# Side-chain swaps in a minibinder against an Amycolatopsis DUF3558 domain-containing protein

Target sequence: MSALAAATVASLVACSGGGAADNNSSPSSSAPDASSSSADPSLKVPAPLPTQELLSDPCSALTDAQLADIGLAPPGKVSQGPPDLCGWSASTIPENRVNVGAVPQNKGGISDIYDQKAQQAYFQPVTVNGYPGVLAAADDLRSSGTCSLWVGITDQLAFTVVTMITTGQNKPKTCESAQKIGAAVVTHLKGAA

Starting binder: LEEKKKLYLFYLVHSGGSPELLKQLVEKIKRELSEEEVEEVLEKARENLAKKLFERFKKVVDA

The predicted pose of the binder on its target:
Amino acid sequence: MSALAAATVASLVACSGGGAADNNSSPSSSAPDASSSSADPSLKVPAPLPTQELLSDPCSALTDAQLADIGLAPPGKVSQGPPDLCGWSASTIPENRVNVGAVPQNKGGISDIYDQKAQQAYFQPVTVNGYPGVLAAADDLRSSGTCSLWVGITDQLAFTVVTMITTGQNKPKTCESAQKIGAAVVTHLKGAA
Amino acid sequence: LEEKKKLYLFYLVHSGGSPELLKQLVEKIKRELSEEEVEEVLEKARENLAKKLFERFKKVVDA
Repeated sequence: MSALAAATVASLVACSGGGAADNNSSPSSSAPDASSSSADPSLKVPAPLPTQELLSDPCSALTDAQLADIGLAPPGKVSQGPPDLCGWSASTIPENRVNVGAVPQNKGGISDIYDQKAQQAYFQPVTVNGYPGVLAAADDLRSSGTCSLWVGITDQLAFTVVTMITTGQNKPKTCESAQKIGAAVVTHLKGAA
Repeated sequence: LEEKKKLYLFYLVHSGGSPELLKQLVEKIKRELSEEEVEEVLEKARENLAKKLFERFKKVVDA
């Protein structure tokens, strides 16, 4: 008869047993979750960060102390989007620039960037200060010193960092610089929580 | 004009995150520039953007 009856009872009853482990390898499951609103766990933010300051003023993304540590010159200058971004020049090489801003037009946050993966010229997932991020852009300008980073800070909001480092020893490190700046933005937002 | 062209090219790279963002950018460009200036932006974009991104941009401009 049902070999399966025996199997199930023996392992699963375990119910008690311990670890009905199987609900672990269960099977099943799977599928449904993939469907709709379930986010990829790798894209889940660990805790939503405050968004209002960044949305109202992208130049608030970094404090003056952080700008000095990074080598960017205050004040920032807002460029009107969409999206609105704050731009800074490097203190010692003014043609090197950084832009930062939230992108509320991407209502799925960083998952909207992942949904466009096939359209990106490069796509490298990263973790930024514990938050999901990705280096990605529709045009590959990294050899020219331009790198784009996206960081999710709520399930519905991401910010972008674009570094344009055209001159100097940091040109080949433009994506490393973008990640450092993104981490500093996350640090700032954590302190505003 | 040249600074505006650079700014629009910068934003076009970011538009890859959302079709609605690309549409809004093109509407802004057409609102702020004459038809002749839009053609100059198109020429600069053809020279500087990846082919797939340029084709998406041009399709929205022509719509």

All structures and outcomes here were computed, with each candidate judged by its predicted interface and none by experiment.

## G16Y/R56H

G16Y/R56H scored below the starting binder, which remained the working design. The swaps put a bulky ring on a loop glycine and shortened an arginine in helix 4. Neither binder could be placed reliably on the target, so no contacts explained the drop.

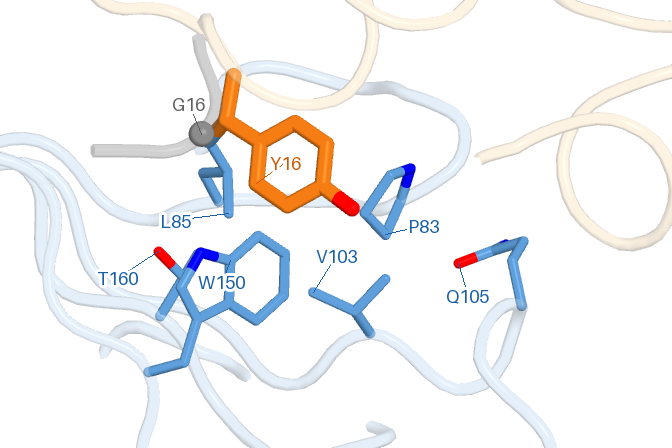
G16Y near target Pro83, Leu85 and Trp150, with the old binder laid onto the new pose, the old side chain gray, the new one orange and target residues blue. In every panel, a dashed line is a polar contact in that particular model; the text counts only contacts that most of the models share.

## S15F/A50M

With S15F/A50M, the candidate scored far above the start and became the working design. The binder now had a well-defined position. In helix 1, where a small polar serine had been, Phe15 lay against target Pro83, Leu85, Trp150 and Thr160, a largely nonpolar patch suited to an aromatic ring. Binder Met50, in a loop, touched target Ala121 and hydrogen-bonded through its backbone to target Asp139. This comparison alone could not separate the two swaps.

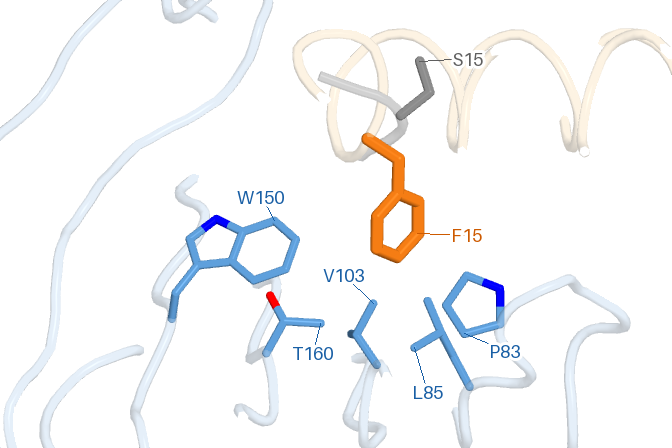
S15F among target Pro83, Leu85, Val103, Trp150 and Thr160.

## F10L/R56I

F10L/R56I scored far below the working design. Binder Phe10 in helix 1 had covered target Leu85, Asn99, Val162 and Met164, while binder Arg56 had rested on target Gln119. With both shortened, the prediction no longer settled on a convincing arrangement. Either loss could have been responsible.

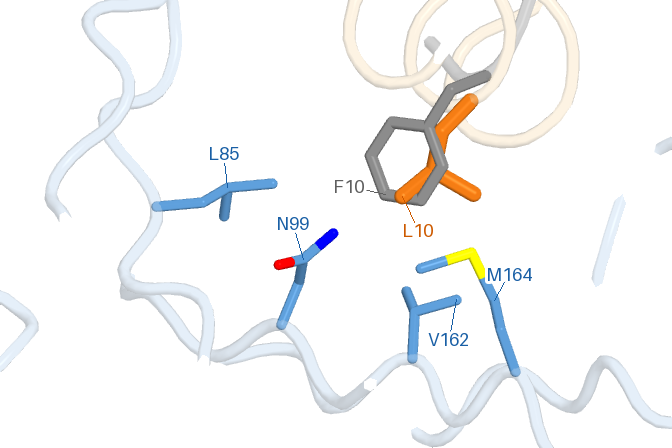
F10L beside target Leu85, Asn99, Val162 and Met164.

## E20I/M50A

The E20I/M50A candidate scored above the working design, and both swaps were carried forward. In helix 2, Glu20 had only grazed target Gln105, whereas Ile20 packed against it, plausibly using the nonpolar stretch of the glutamine side chain. Returning binder position 50 to alanine gave up target Ala121 but kept the backbone bond to target Asp139. Elsewhere, binder Ser18 gained a hydrogen bond to target Asn106, and binder Leu21 and Lys28 reached target Val103 and Gly81, respectively.

Since the methionine proved dispensable, Phe15 looked like the main source of the earlier gain.

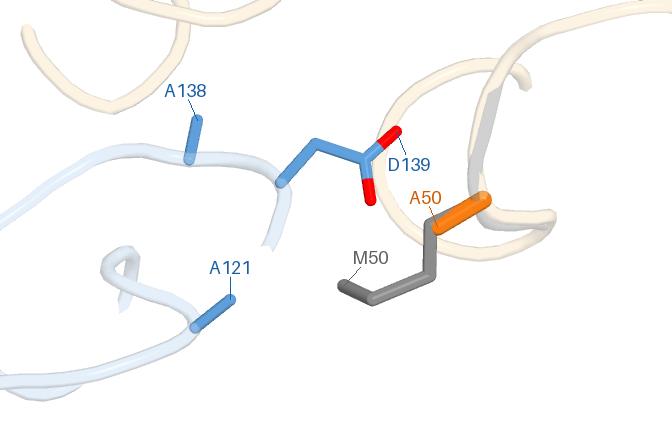
M50A near target Ala121, Ala138 and Asp139.

## K28E/A50K

K28E/A50K came in far below the working design. Lys28 in helix 2 had leaned on target Gly81, and binder Ala50 had supplied the backbone bond to target Asp139. Neither replacement held a consistent contact. Both swaps changed charge, but the lost interactions were not salt bridges, so charge pairing offered no simple explanation.

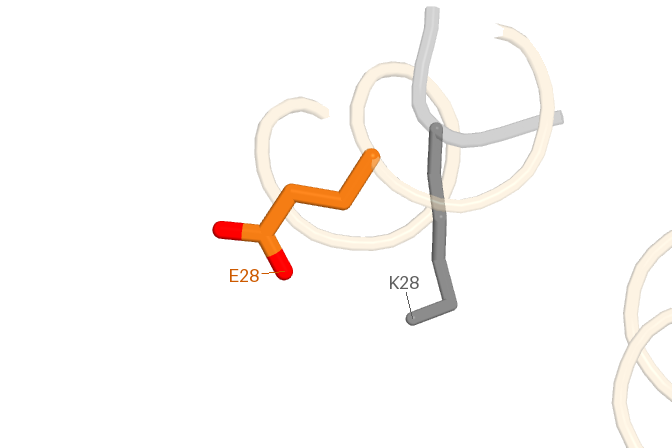
K28E with the old binder laid onto the new pose and no target residue near enough to draw.

## H14R

On its own, H14R scored below the working design. Arginine at this helix 1 position touched target Val162, as histidine had, but the bond from binder Ser18 to target Asn106 disappeared. The long, charged side chain may have been awkward to accommodate, disturbing the nearby binder loop.

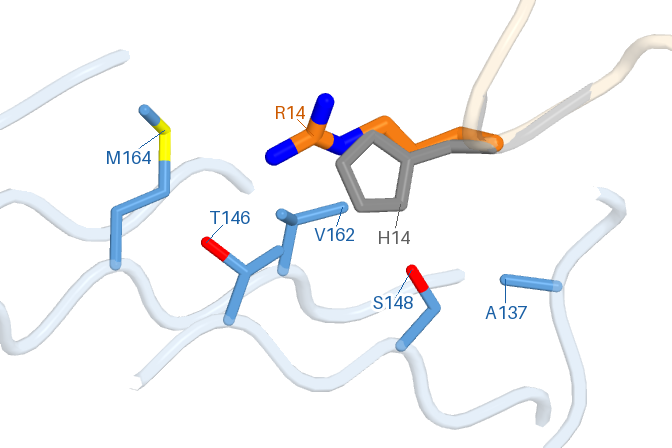
H14R among target Ala137, Thr146, Ser148, Val162 and Met164.

## V13L/P19S

Together, V13L/P19S scored far below the working design. Leu13 in helix 1 kept valine's backbone-to-backbone bonds with target Ala138 and Asp139, and its packing against target Asp139 and Leu141. In helix 2, Ser19 hydrogen-bonded to target Gln116, where proline had simply packed.

Binder Lys28 lost target Gly81, but new contacts formed with target Thr146, Val162 and Gln120, so the contacts did not account for so large a fall. Crowding by leucine or the loss of proline's rigidity might have contributed.

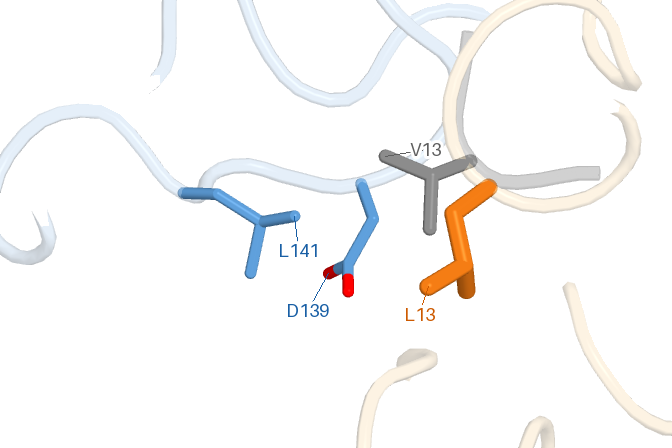
V13L next to target Asp139 and Leu141.

## G17A

G17A scored about level with the working design and was not kept. The loop glycine had skimmed target Gln116, Gln119, Gln120 and Ala138, and alanine made firmer contact with Gln119 and Gln120. Losses elsewhere may have cancelled that gain: binder Val13 and Ser18 gave up their bonds to target Asp139 and Asn106, and binder Pro19 left target Gln116.

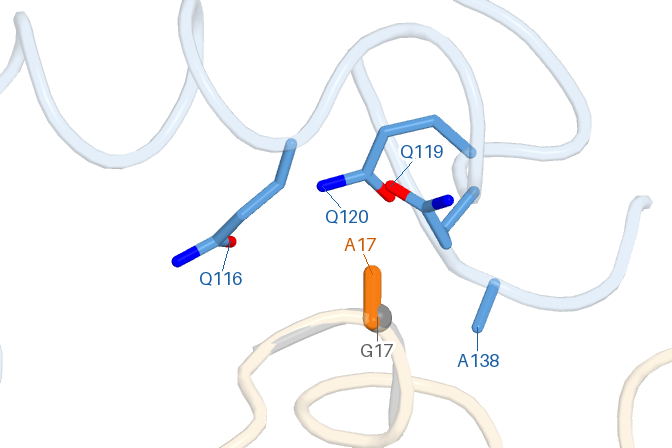
G17A beside target Gln116, Gln119, Gln120 and Ala138.

## F10L/L53S

The F10L/L53S pair scored below the working design. Binder Leu10 reached only Met164 of the target patch that phenylalanine had spanned. In helix 4, Ser53 replaced leucine's packing against target Ala138 and Asp139 with hydrogen bonds to both. Binder Leu7 picked up target Ser79 and binder Arg56 bonded to the backbone of target Gln119, while binder Ser18 lost target Asn106. The new interactions apparently did not make up for those lost.

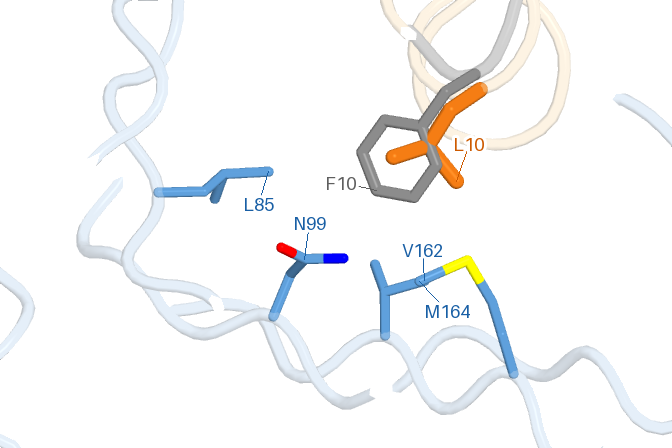
F10L facing target Leu85, Asn99, Val162 and Met164.

## F10V/L25I

F10V/L25I also landed below the working design. Like leucine, valine at binder position 10 retained target Met164 but lost Leu85, Asn99 and Val162. Position 25 in helix 2 only brushed target Pro82 with either side chain. Binder Val13 also lost its backbone bond to target Asp139, and binder Leu21 its contact with target Pro82. The missing aromatic ring was the likelier cause, though it was never removed alone.

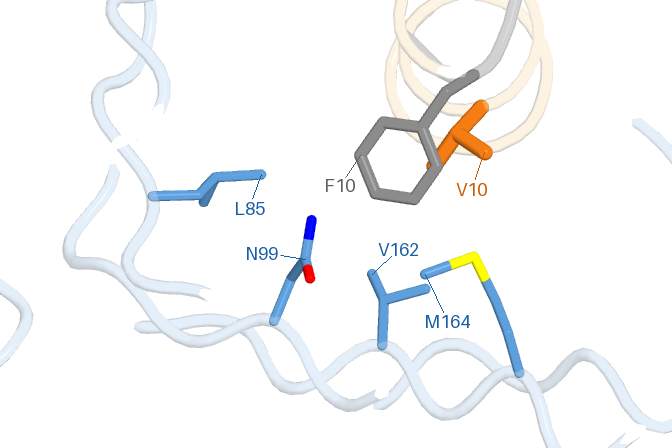
F10V with target Leu85, Asn99, Val162 and Met164.

## I20T/L25E

I20T/L25E put the candidate far below the working design. Binder Ile20 had sat against target Gln105, with binder Leu25 at the edge of target Pro82. Once both were polar, the binder had no dependable placement. Threonine offered less nonpolar surface, and glutamate may have been costly near the proline or within the binder's own fold.

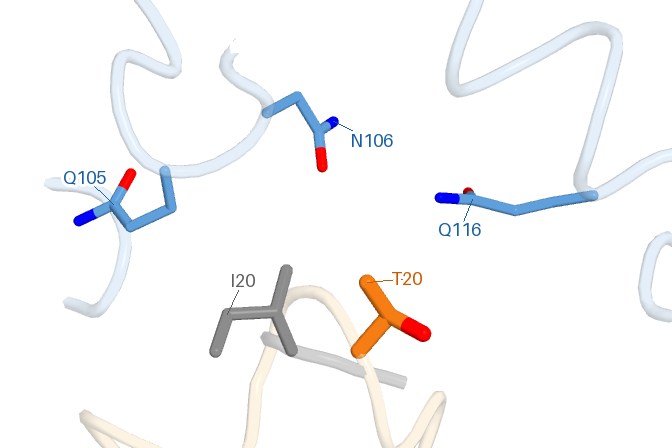
I20T near target Gln105, Asn106 and Gln116, with the variant laid onto the earlier design's pose.

## Y11S

Y11S scored roughly the same as the working design, which kept its tyrosine. Tyr11 in helix 1 had stretched over target Gly81, Pro82, Pro83 and Leu85 and hydrogen-bonded to the Pro83 backbone. Serine made no lasting contact. The contacts did not explain this tolerance, a reminder that a residue can touch a broad surface yet be replaceable.

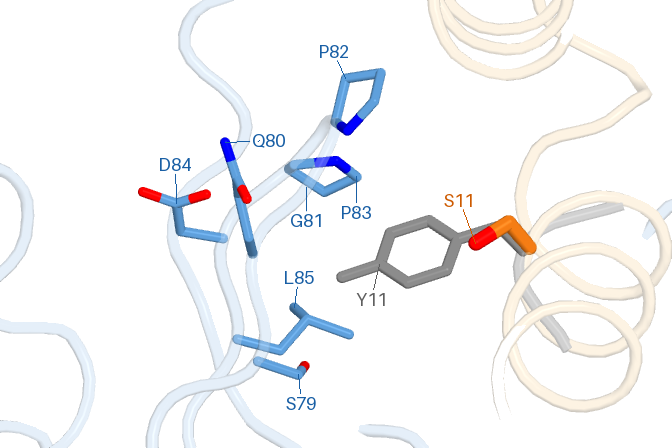
Y11S alongside the target stretch from Ser79 to Leu85.

## F15W

The single swap F15W scored far below the working design. Tryptophan met the same target residues as phenylalanine: Pro83, Leu85, Trp150 and Thr160. The differences lay in its neighbours, as binder Tyr11 came away from target Pro82, Pro83 and Leu85, and binder His14 gained target Ser148. Because losing Tyr11's contacts had been tolerated in Y11S, a poor fit of the larger ring seemed the better explanation.

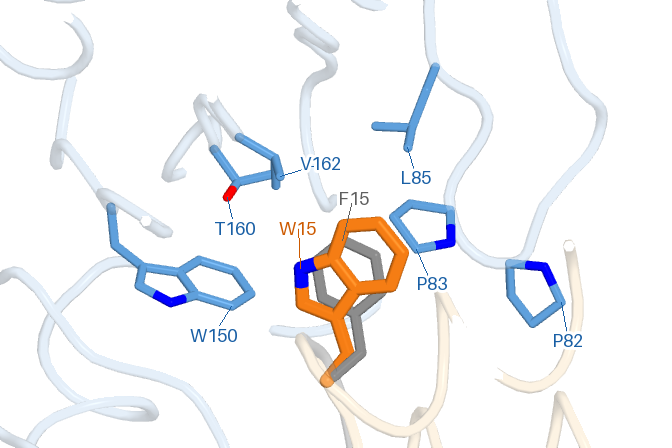
F15W amid target Pro82, Pro83, Leu85, Trp150, Thr160 and Val162.

## H14N

H14N scored above the working design and was carried forward. Asparagine preserved histidine's contact with target Val162 and added a hydrogen bond to target Ser148, while binder Phe15 now reached Val162 too. A compact amide apparently suited this spot, pairing with the hydroxyl while leaving room for the adjacent ring.

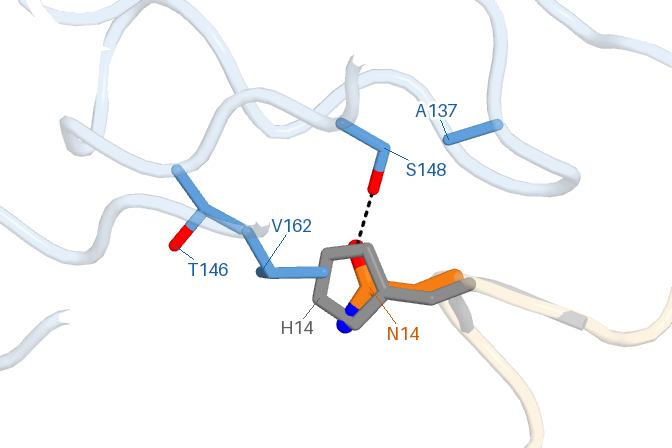
H14N near target Ala137, Thr146, Ser148 and Val162.

## Y11L/N14L

Y11L/N14L scored far below the new working design. Binder Leu11 kept only target Gly81 among tyrosine's partners. Binder Leu14 still touched target Val162 but could not hydrogen-bond to Ser148. Binder Phe15, Ser18 and Ile20 also lost target Val162, Asn106 and Gln105, respectively. The earlier tolerance at position 11 pointed toward the missing amide, although leucine there might have behaved differently from serine.

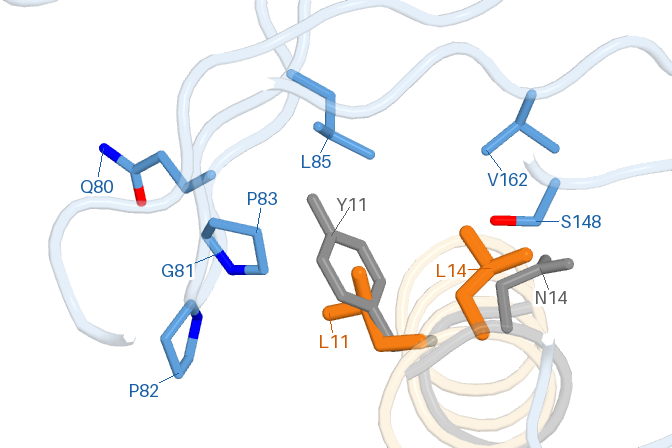
Y11L/N14L with target Gly81, Pro82, Pro83, Leu85, Ser148 and Val162.

## The design with H14N/S15F/E20I

The best design overall carried H14N/S15F/E20I and scored far above the start, with a confidently predicted interface.

Final binder: LEEKKKLYLFYLVNFGGSPILLKQLVEKIKRELSEEEVEEVLEKARENLAKKLFERFKKVVDA

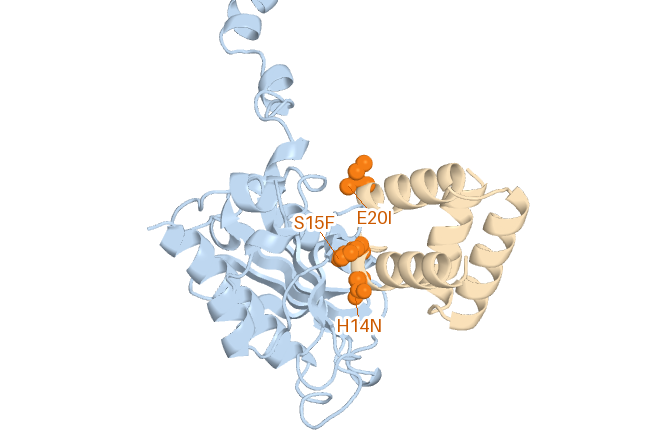
The whole final complex, with the target pale blue, the binder pale orange and side chains that differ from the start as orange spheres.

## What this target wants from a binder

The predictions favored a helix 1 with phenylalanines against the target's strands: Phe10 on target Leu85, Asn99, Val162 and Met164, and Phe15 on the patch around target Trp150. Between them, binder position 14 did best as a compact, neutral asparagine bonded to target Ser148.

Around that core, the favored design set nonpolar helix 2 residues against the target: Pro19 on target Gln116, Ile20 on target Gln105, and Leu21 on target Pro82, Pro83, Val103 and Gln105. Binder Val13, Ala50 and Leu53 held the target loop at Ala138 and Asp139 through backbone bonds and packing, while binder Ser18 bonded to target Asn106.

The clearest things to avoid, each tested alone, were tryptophan at binder position 15 and arginine at 14. Paired swaps argued less directly against smaller side chains at 10, leucine at 14 and polar residues at 20 and 25, and both V13L/P19S and K28E/A50K were strongly disfavored. Serine at 11 and alanine at 17 were tolerated. Overall, predicted binding appeared to depend more on the fit of a few side chains than on adding contacts.